# Mutating a nanobody against a Sphingomonas PqqD family protein

Target, a PqqD family protein from Sphingomonas: MTYLSKMADRLTEAEIDDEIVVMRTDTGEFYSLTGTAAAIWRLIDGTRDRAAVTCALSDEFNGQKASISREVNEFVSELEELGLITHS

Starting nanobody, numbered sequentially along the chain: QVQLVESGGGLVQAGGSLRLSCTASGYISRTDVMAWYRQAPGKERELVAAIVGDVLTNYADSVKGRFTISRDNTKNTVSLQMDSLKPEDTAVYYCNAEEIKPLRGPGPSFWGQGTQVTVSS

This is the structural model for those sequences.
Amino acid sequence: MTYLSKMADRLTEAEIDDEIVVMRTDTGEFYSLTGTAAAIWRLIDGTRDRAAVTCALSDEFNGQKASISREVNEFVSELEELGLITHS
Amino acid sequence: QVQLVESGGGLVQAGGSLRLSCTASGYISRTDVMAWYRQAPGKERELVAAIVGDVLTNYADSVKGRFTISRDNTKNTVSLQMDSLKPEDTAVYYCNAEEIKPLRGPGPSFWGQGTQVTVSS
Repeated sequence: MTYLSKMADRLTEAEIDDEIVVMRTDTGEFYSLTGTAAAIWRLIDGTRDRAAVTCALSDEFNGQKASISREVNEFVSELEELGLITHS
Repeated sequence: QVQLVESGGGLVQAGGSLRLSCTASGYISRTDVMAWYRQAPGKERELVAAIVGDVLTNYADSVKGRFTISRDNTKNTVSLQMDSLKPEDTAVYYCNAEEIKPLRGPGPSFWGQGTQVTVSS
């Protein structure tokens, strides 16, 4: 079981007009998260693995768990590639 | 189509101050990045400061503590307060606006024409 955590020491964020804007402080790059992406981002707090995030989203959004799981896995992989999250 | 117009450049003595302003003539979202870049003769264009909304800022190390970026979203204006100016700050300063895309790659980007800042010793 691997918990997802934000790379807090290397990023800063703010919520602006229902979007979450994340900046990597080491590169100065900015990312905007809306809708499902913002919901996933809010659930990444060091206490949930991918399955737990999927479960929490399934309760919030009326959709099939398999489809939500695929979206979560794809998005988490993108966050990892961008250096915005880590596993513990 | 967004057009950006810079103002406030000029000649100033070292240790002095200038305030640059940039106004957009189209829609700029509060979540778009507005930034100042500069280019000295024979050098590559470099980021000076960037701001999203009125809260997230990024500064080049060479200007931290001396320059302050600010943004007025109601007037579509970004400003750069430049204090304790040095001859090394001499450059053409460009206003930039860039749409943040969800992950992967930069969005559309717009540039101003540039305003000259010259710092004499």

Every structure and binding outcome here came from prediction rather than measurement.

## E99->R

The predicted effect of E99->R on binding was neutral against the template, meaning the best design so far. Neither residue at this CDR3 position made a lasting target contact, and the starting sequence remained the template.

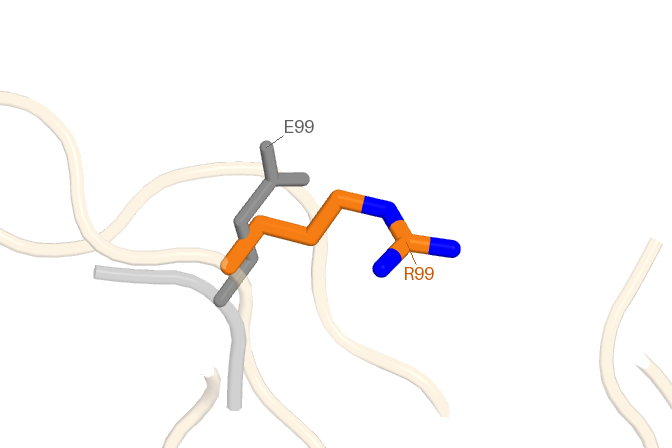
E99->R, with the old side chain gray and the new orange; target residues, otherwise blue, are too distant to appear. In every panel, a dashed line is a polar contact in that particular model; some don't hold up in repeat predictions, and the text doesn't count them.

## T31->H + I100->E + L103->S

In this binder, T31->H + I100->E + L103->S reduced predicted binding. T31 in CDR1 had hydrogen-bonded to target E19, while I100 and L103 in CDR3 had covered target residues including F30, Y31 and F75. The mutant could not be placed reliably. Polar replacements probably suited that hydrophobic surface poorly, although no single mutation could be blamed.

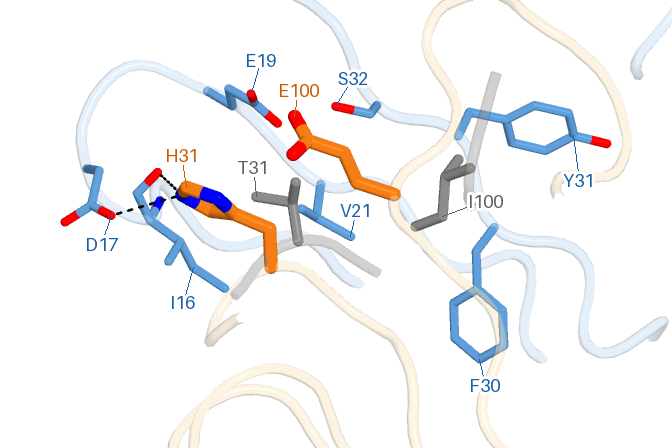
T31->H and I100->E beside target E19, F30 and Y31.

## V55->W

The modelled affinity of the V55->W mutant fell behind the template's. V55 in CDR2 had only grazed target A14 and I16. Tryptophan gave no dependable binding geometry, perhaps because its large ring lacked room.

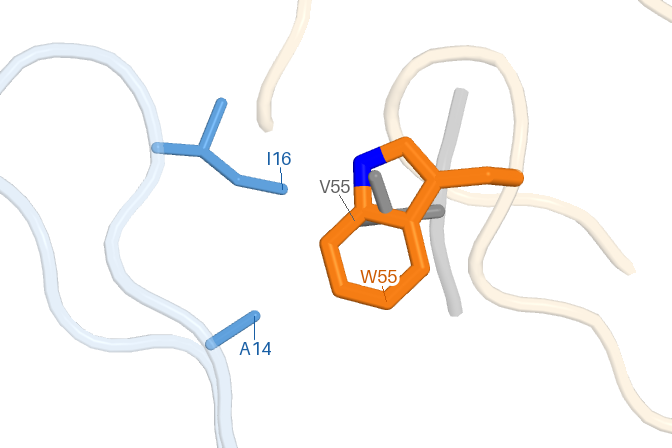
V55->W beside target A14 and I16.

## L56->P + I100->R + P102->S

This triple mutant was expected to bind less avidly than the template. Binder L56 had rested against target A14, V21 and F30, I100 against target F30 through S32, and P102 marginally against target S32. The new arrangement was uncertain; proline may have distorted CDR2, or arginine may have mismatched the aromatic surface.

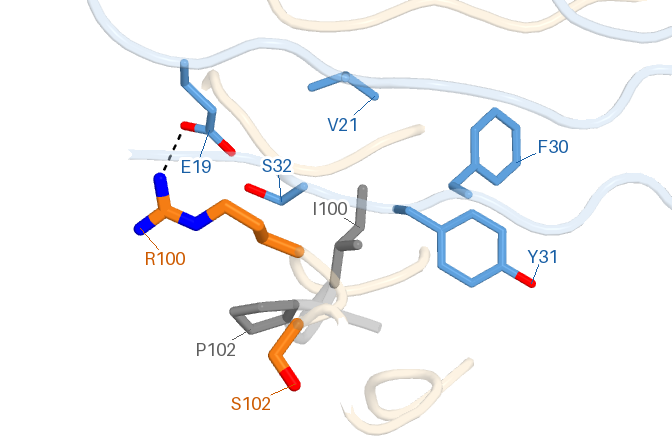
I100->R and P102->S near target F30, Y31 and S32.

## R30->N + A50->Y + L56->M

Together, these mutations lowered computed binding relative to the template. Binder R30 had formed a salt bridge with target D17, and binder A50 and L56 had both met target F30. No trustworthy complex emerged, so crowding around that ring was only a possible explanation.

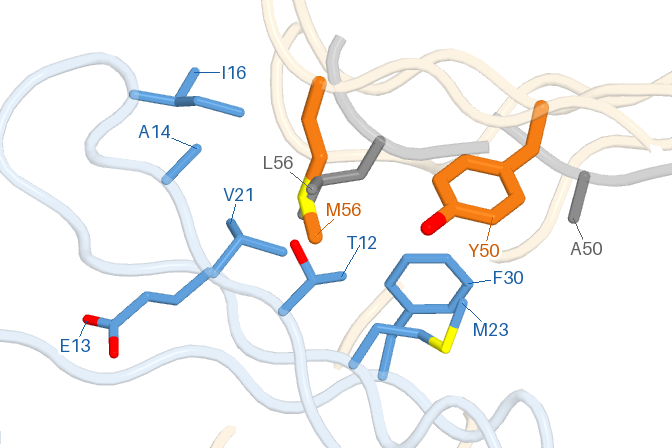
A50->Y and L56->M near target V21, M23 and F30.

## A50->L

On its own, A50->L weakened predicted binding. The CDR2 alanine had fitted against target F30, whereas the leucine mutant had no well-defined placement. Like the preceding tyrosine mutant, it suggested that this site had room for only a small side chain.

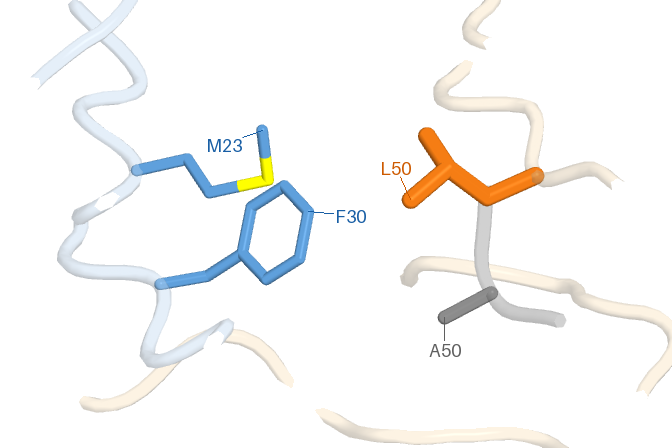
A50->L beside target M23 and F30.

## R30->N + K101->E

The predicted affinity of R30->N + K101->E came out ahead, and this mutant became the template. In CDR1, N30 replaced the salt bridge to target D17 with a hydrogen bond. Binder residue 101 only brushed target S32 before and after. Binder V52 and V55 gained packing against target I16, so a closer CDR2 fit may have helped, though neither mutation could be credited separately.

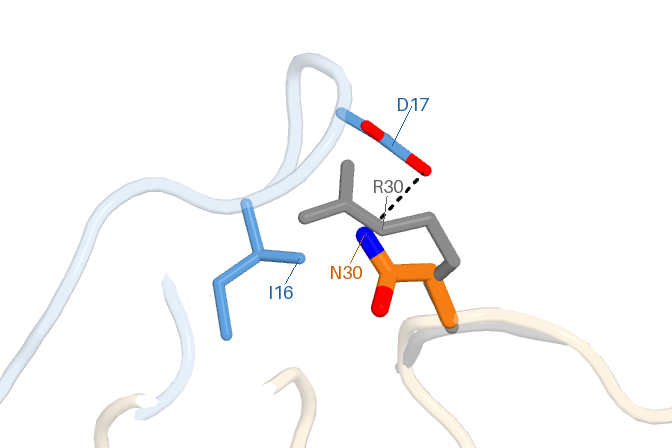
R30->N beside target I16 and D17.

## V52->S + N58->F + P102->L

This mutant was predicted to bind more avidly than the template, and all three mutations were carried forward. In CDR2, S52 retained target F30 but gave up I16 and V21. Binder F58 reached beyond target M23, the asparagine's partner, to T25, T27 and G28.

In CDR3, L102 turned a glancing contact into a backbone hydrogen bond with target S32. Unlike proline, leucine has an amide hydrogen to offer a neighbouring strand. Either this pairing or the broader aromatic contact could have contributed.

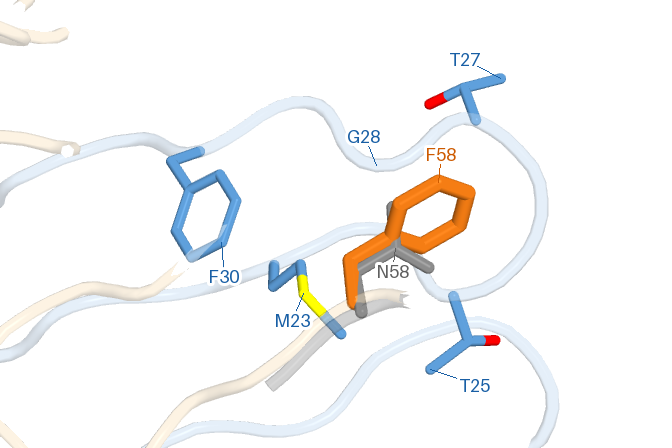
N58->F beside target M23, T25, T27 and G28.

## L102->W

The computed effect of L102->W was a reduction in binding. Tryptophan kept the backbone bond to target S32 and added packing against target Y31, L33, F75, L79, L82 and L84. These contacts did not explain the decline, although accommodating the ring may have strained the loop.

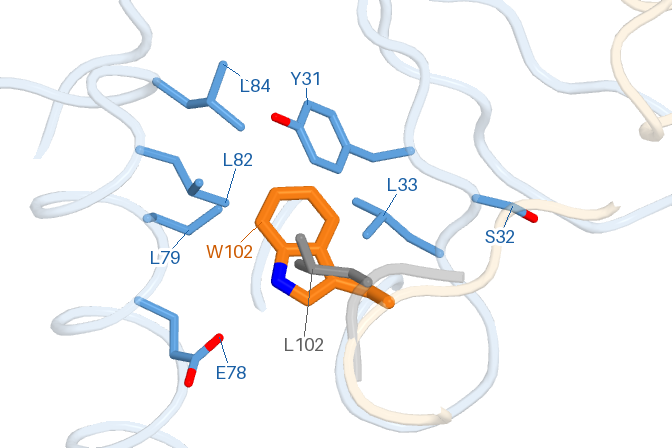
L102->W among target Y31, S32, L33, L79 and L82.

## G53->Y + F58->A

In this binder, G53->Y + F58->A sharply reduced predicted binding. G53 had lain at the fringe of target I16, while F58 had covered target M23 and the adjoining loop. No reliable complex was obtained. Loss of the phenyl ring, new bulk at a flexible glycine, or both may have disrupted CDR2.

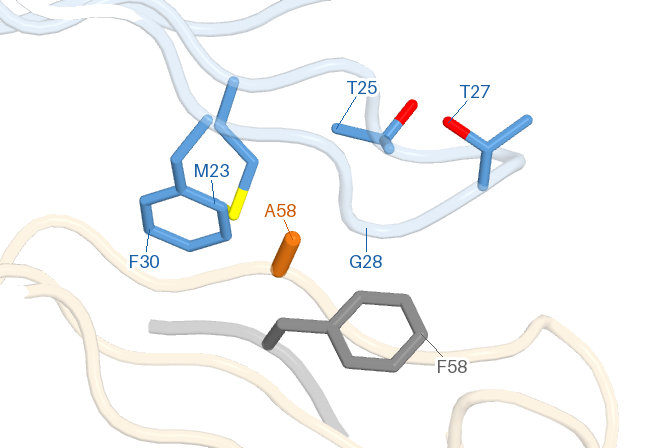
F58->A beside target M23, T25, T27 and G28.

## E99->R in the updated template

This time the modelled affinity of E99->R came out ahead, and the mutation was kept. Glutamate had lacked a stable partner, but arginine formed a salt bridge with target E19. Binder I100 exchanged packing on target F30 and S32 for a backbone hydrogen bond to S32. Framework L47 gained contact with target G28, and binder F58 with target F30.

The same mutation had initially been neutral. The intervening changes presumably positioned CDR3 where arginine could reach the acidic side chain.

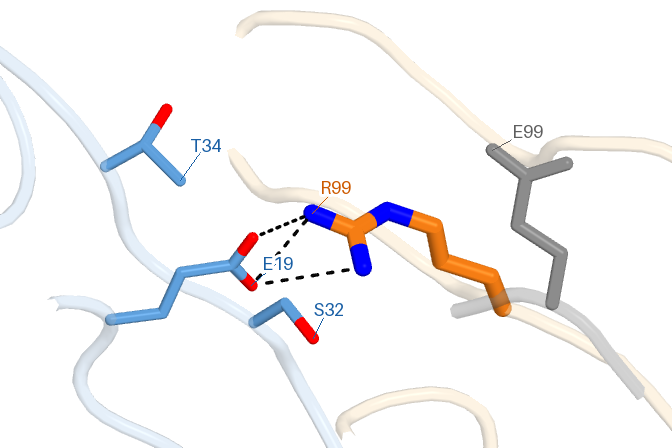
E99->R near target E19, S32 and T34.

## I100->V

The I100->V mutant was expected to bind about as well as the template and was not adopted. Valine preserved the packing against target Y31 and the backbone bond to S32, suggesting that isoleucine's extra carbon mattered little. Binder N30 lost its contacts with target D17 at no evident cost.

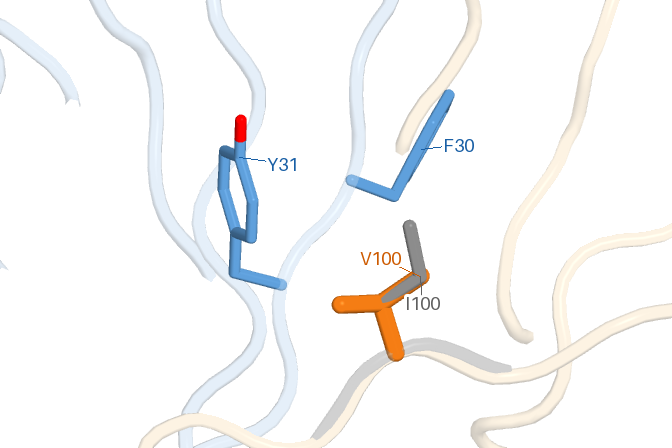
I100->V beside target F30 and Y31.

## P108->Y

The predicted effect of P108->Y was a large improvement, and it entered the template. Neither residue at this CDR3 position held a steady contact with the target. Elsewhere, binder E101, L103 and R104 gained packing against target T34, T36 and E74, respectively. The benefit was probably indirect, with the replacement letting the loop settle into a better shape.

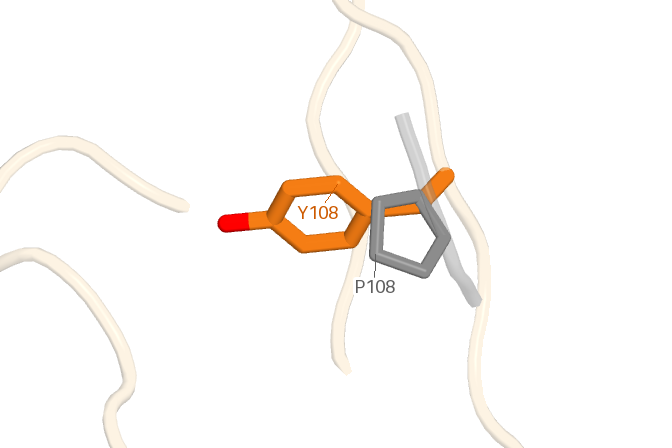
P108->Y, with no target residue near enough to draw.

## L103->D

L103->D greatly weakened modelled binding. The CDR3 leucine had packed against target helix residues T36, A37, E74 and F75. Aspartate retained only target F75 and the backbone hydrogen bond to E78, while binder R104 lost its packing on target E74. A carboxylate was probably ill suited to a partly nonpolar site bordered by glutamates.

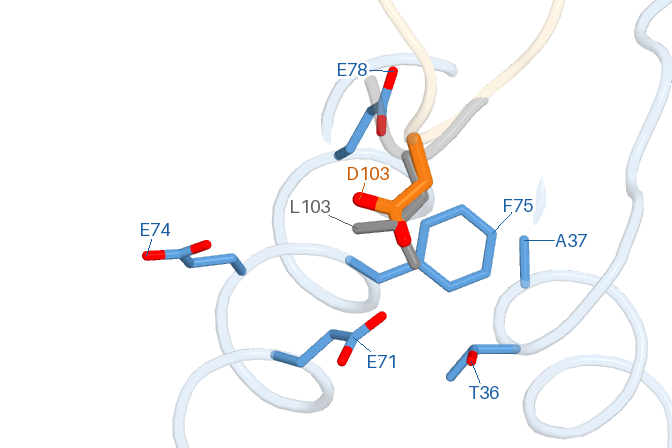
L103->D among target T36, A37, E74, F75 and E78.

## I51->G

The computed affinity of I51->G came out even with the template, which kept isoleucine. Both residues merely skimmed target F30, so this CDR2 side chain appeared to contribute little to the interface.

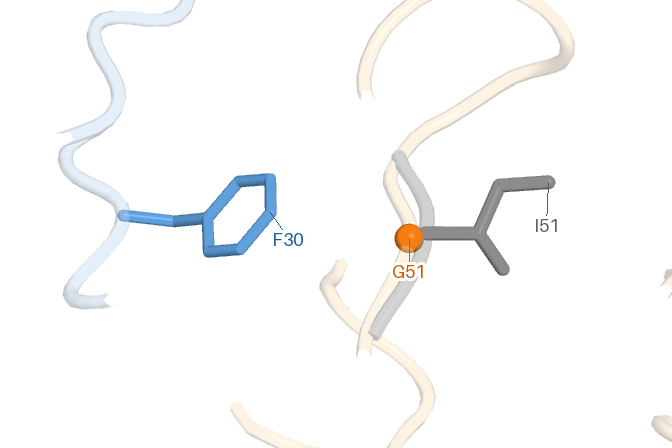
I51->G near target F30.

## R99->K

The R99->K mutant was predicted to bind far less avidly than the template. Lysine preserved the salt bridge to target E19 and added contact with S32. However, binder E101 lost its packing on target S32 and T34, as did binder R104 on target E74. Charge alone seemed insufficient; arginine's broad guanidinium group may have supported a better CDR3 geometry.

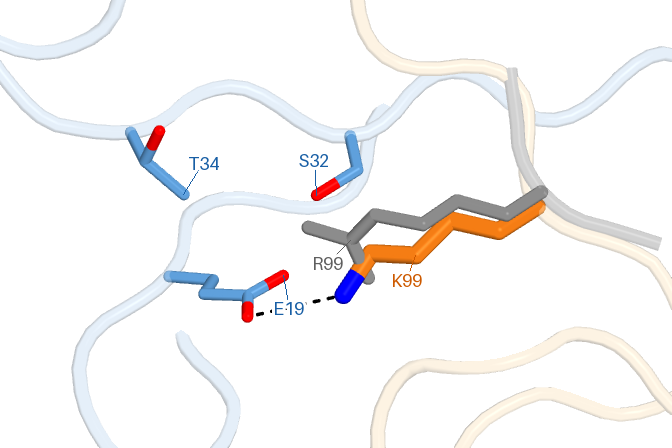
R99->K near target E19, S32 and T34.

## V55->F + R104->K

The joint effect of V55->F + R104->K was a drop in predicted binding. Binder F55 kept target I16 and added A14, but binder K104 lost arginine's salt bridges to target E71 and E74. Binder E101 also stopped packing on target T34. The missing bridges were a plausible cause, although the mutations were not tested separately.

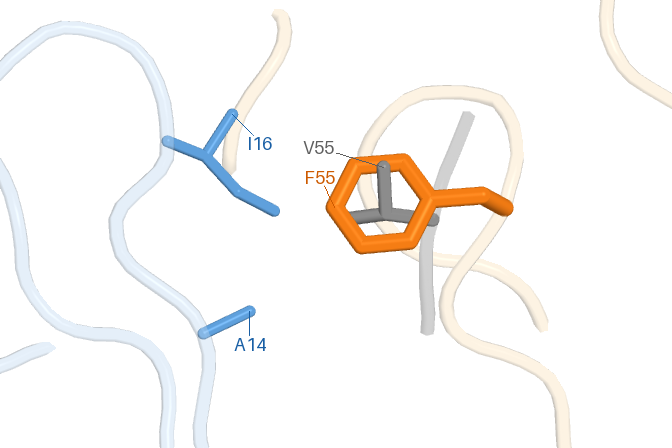
V55->F beside target A14 and I16.

## L103->I

In this binder, L103->I severely reduced computed binding. Isoleucine retained target F75 but lost T36, A37, E74 and the backbone hydrogen bond to E78. Binder E101 and R104 lost packing as well. Since both aspartate and isoleucine fared poorly, the site apparently needed leucine's shape along with its hydrophobicity.

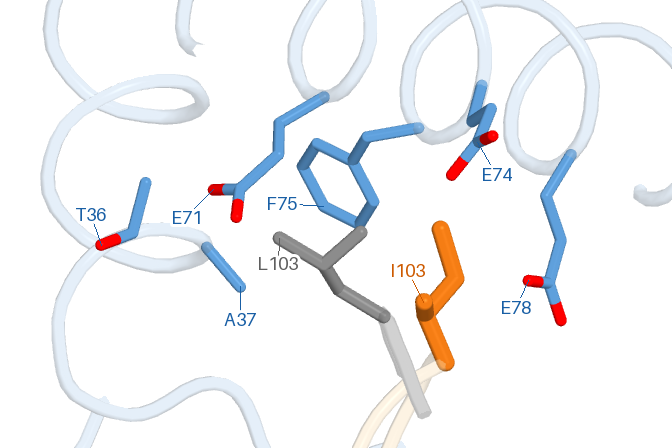
L103->I among target T36, A37, E74, F75 and E78.

## The final design and what the target favored

The best design carried R30->N + V52->S + N58->F + E99->R + K101->E + P102->L + P108->Y. It was predicted to bind far better than the start, with a confidently modelled interface.

Final sequence: QVQLVESGGGLVQAGGSLRLSCTASGYISNTDVMAWYRQAPGKERELVAAISGDVLTFYADSVKGRFTISRDNTKNTVSLQMDSLKPEDTAVYYCNAERIELLRGPGYSFWGQGTQVTVSS

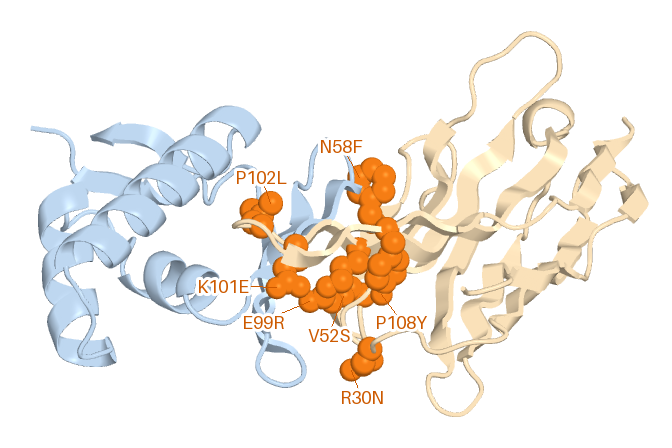
The final complex, with the target pale blue, the binder pale orange and the mutated side chains as orange spheres.

The predictions favored a largely nonpolar cover over target I16, V21 and F30, supplied by binder T31, V33, A50, V55 and L56. They preferred a small residue at binder position 50, and the better designs placed an aromatic F58 against the target loop at T27 and G28.

In CDR3, they favored aliphatic residues at 100 and 102, with backbones paired to target S32, and leucine at 103 against the target helices. Arginine suited both acidic sites: binder R99 met target E19, and binder R104, on less direct evidence, was preferred at target E71 and E74. Tyrosine at binder position 108 helped without a steady contact of its own.

The predictions argued against extra bulk at binder position 50, tryptophan at 55 or 102, and aspartate at 103. They also disfavored the seemingly conservative R99->K and L103->I, where keeping charge or hydrophobicity did not preserve the fit of the surrounding loop.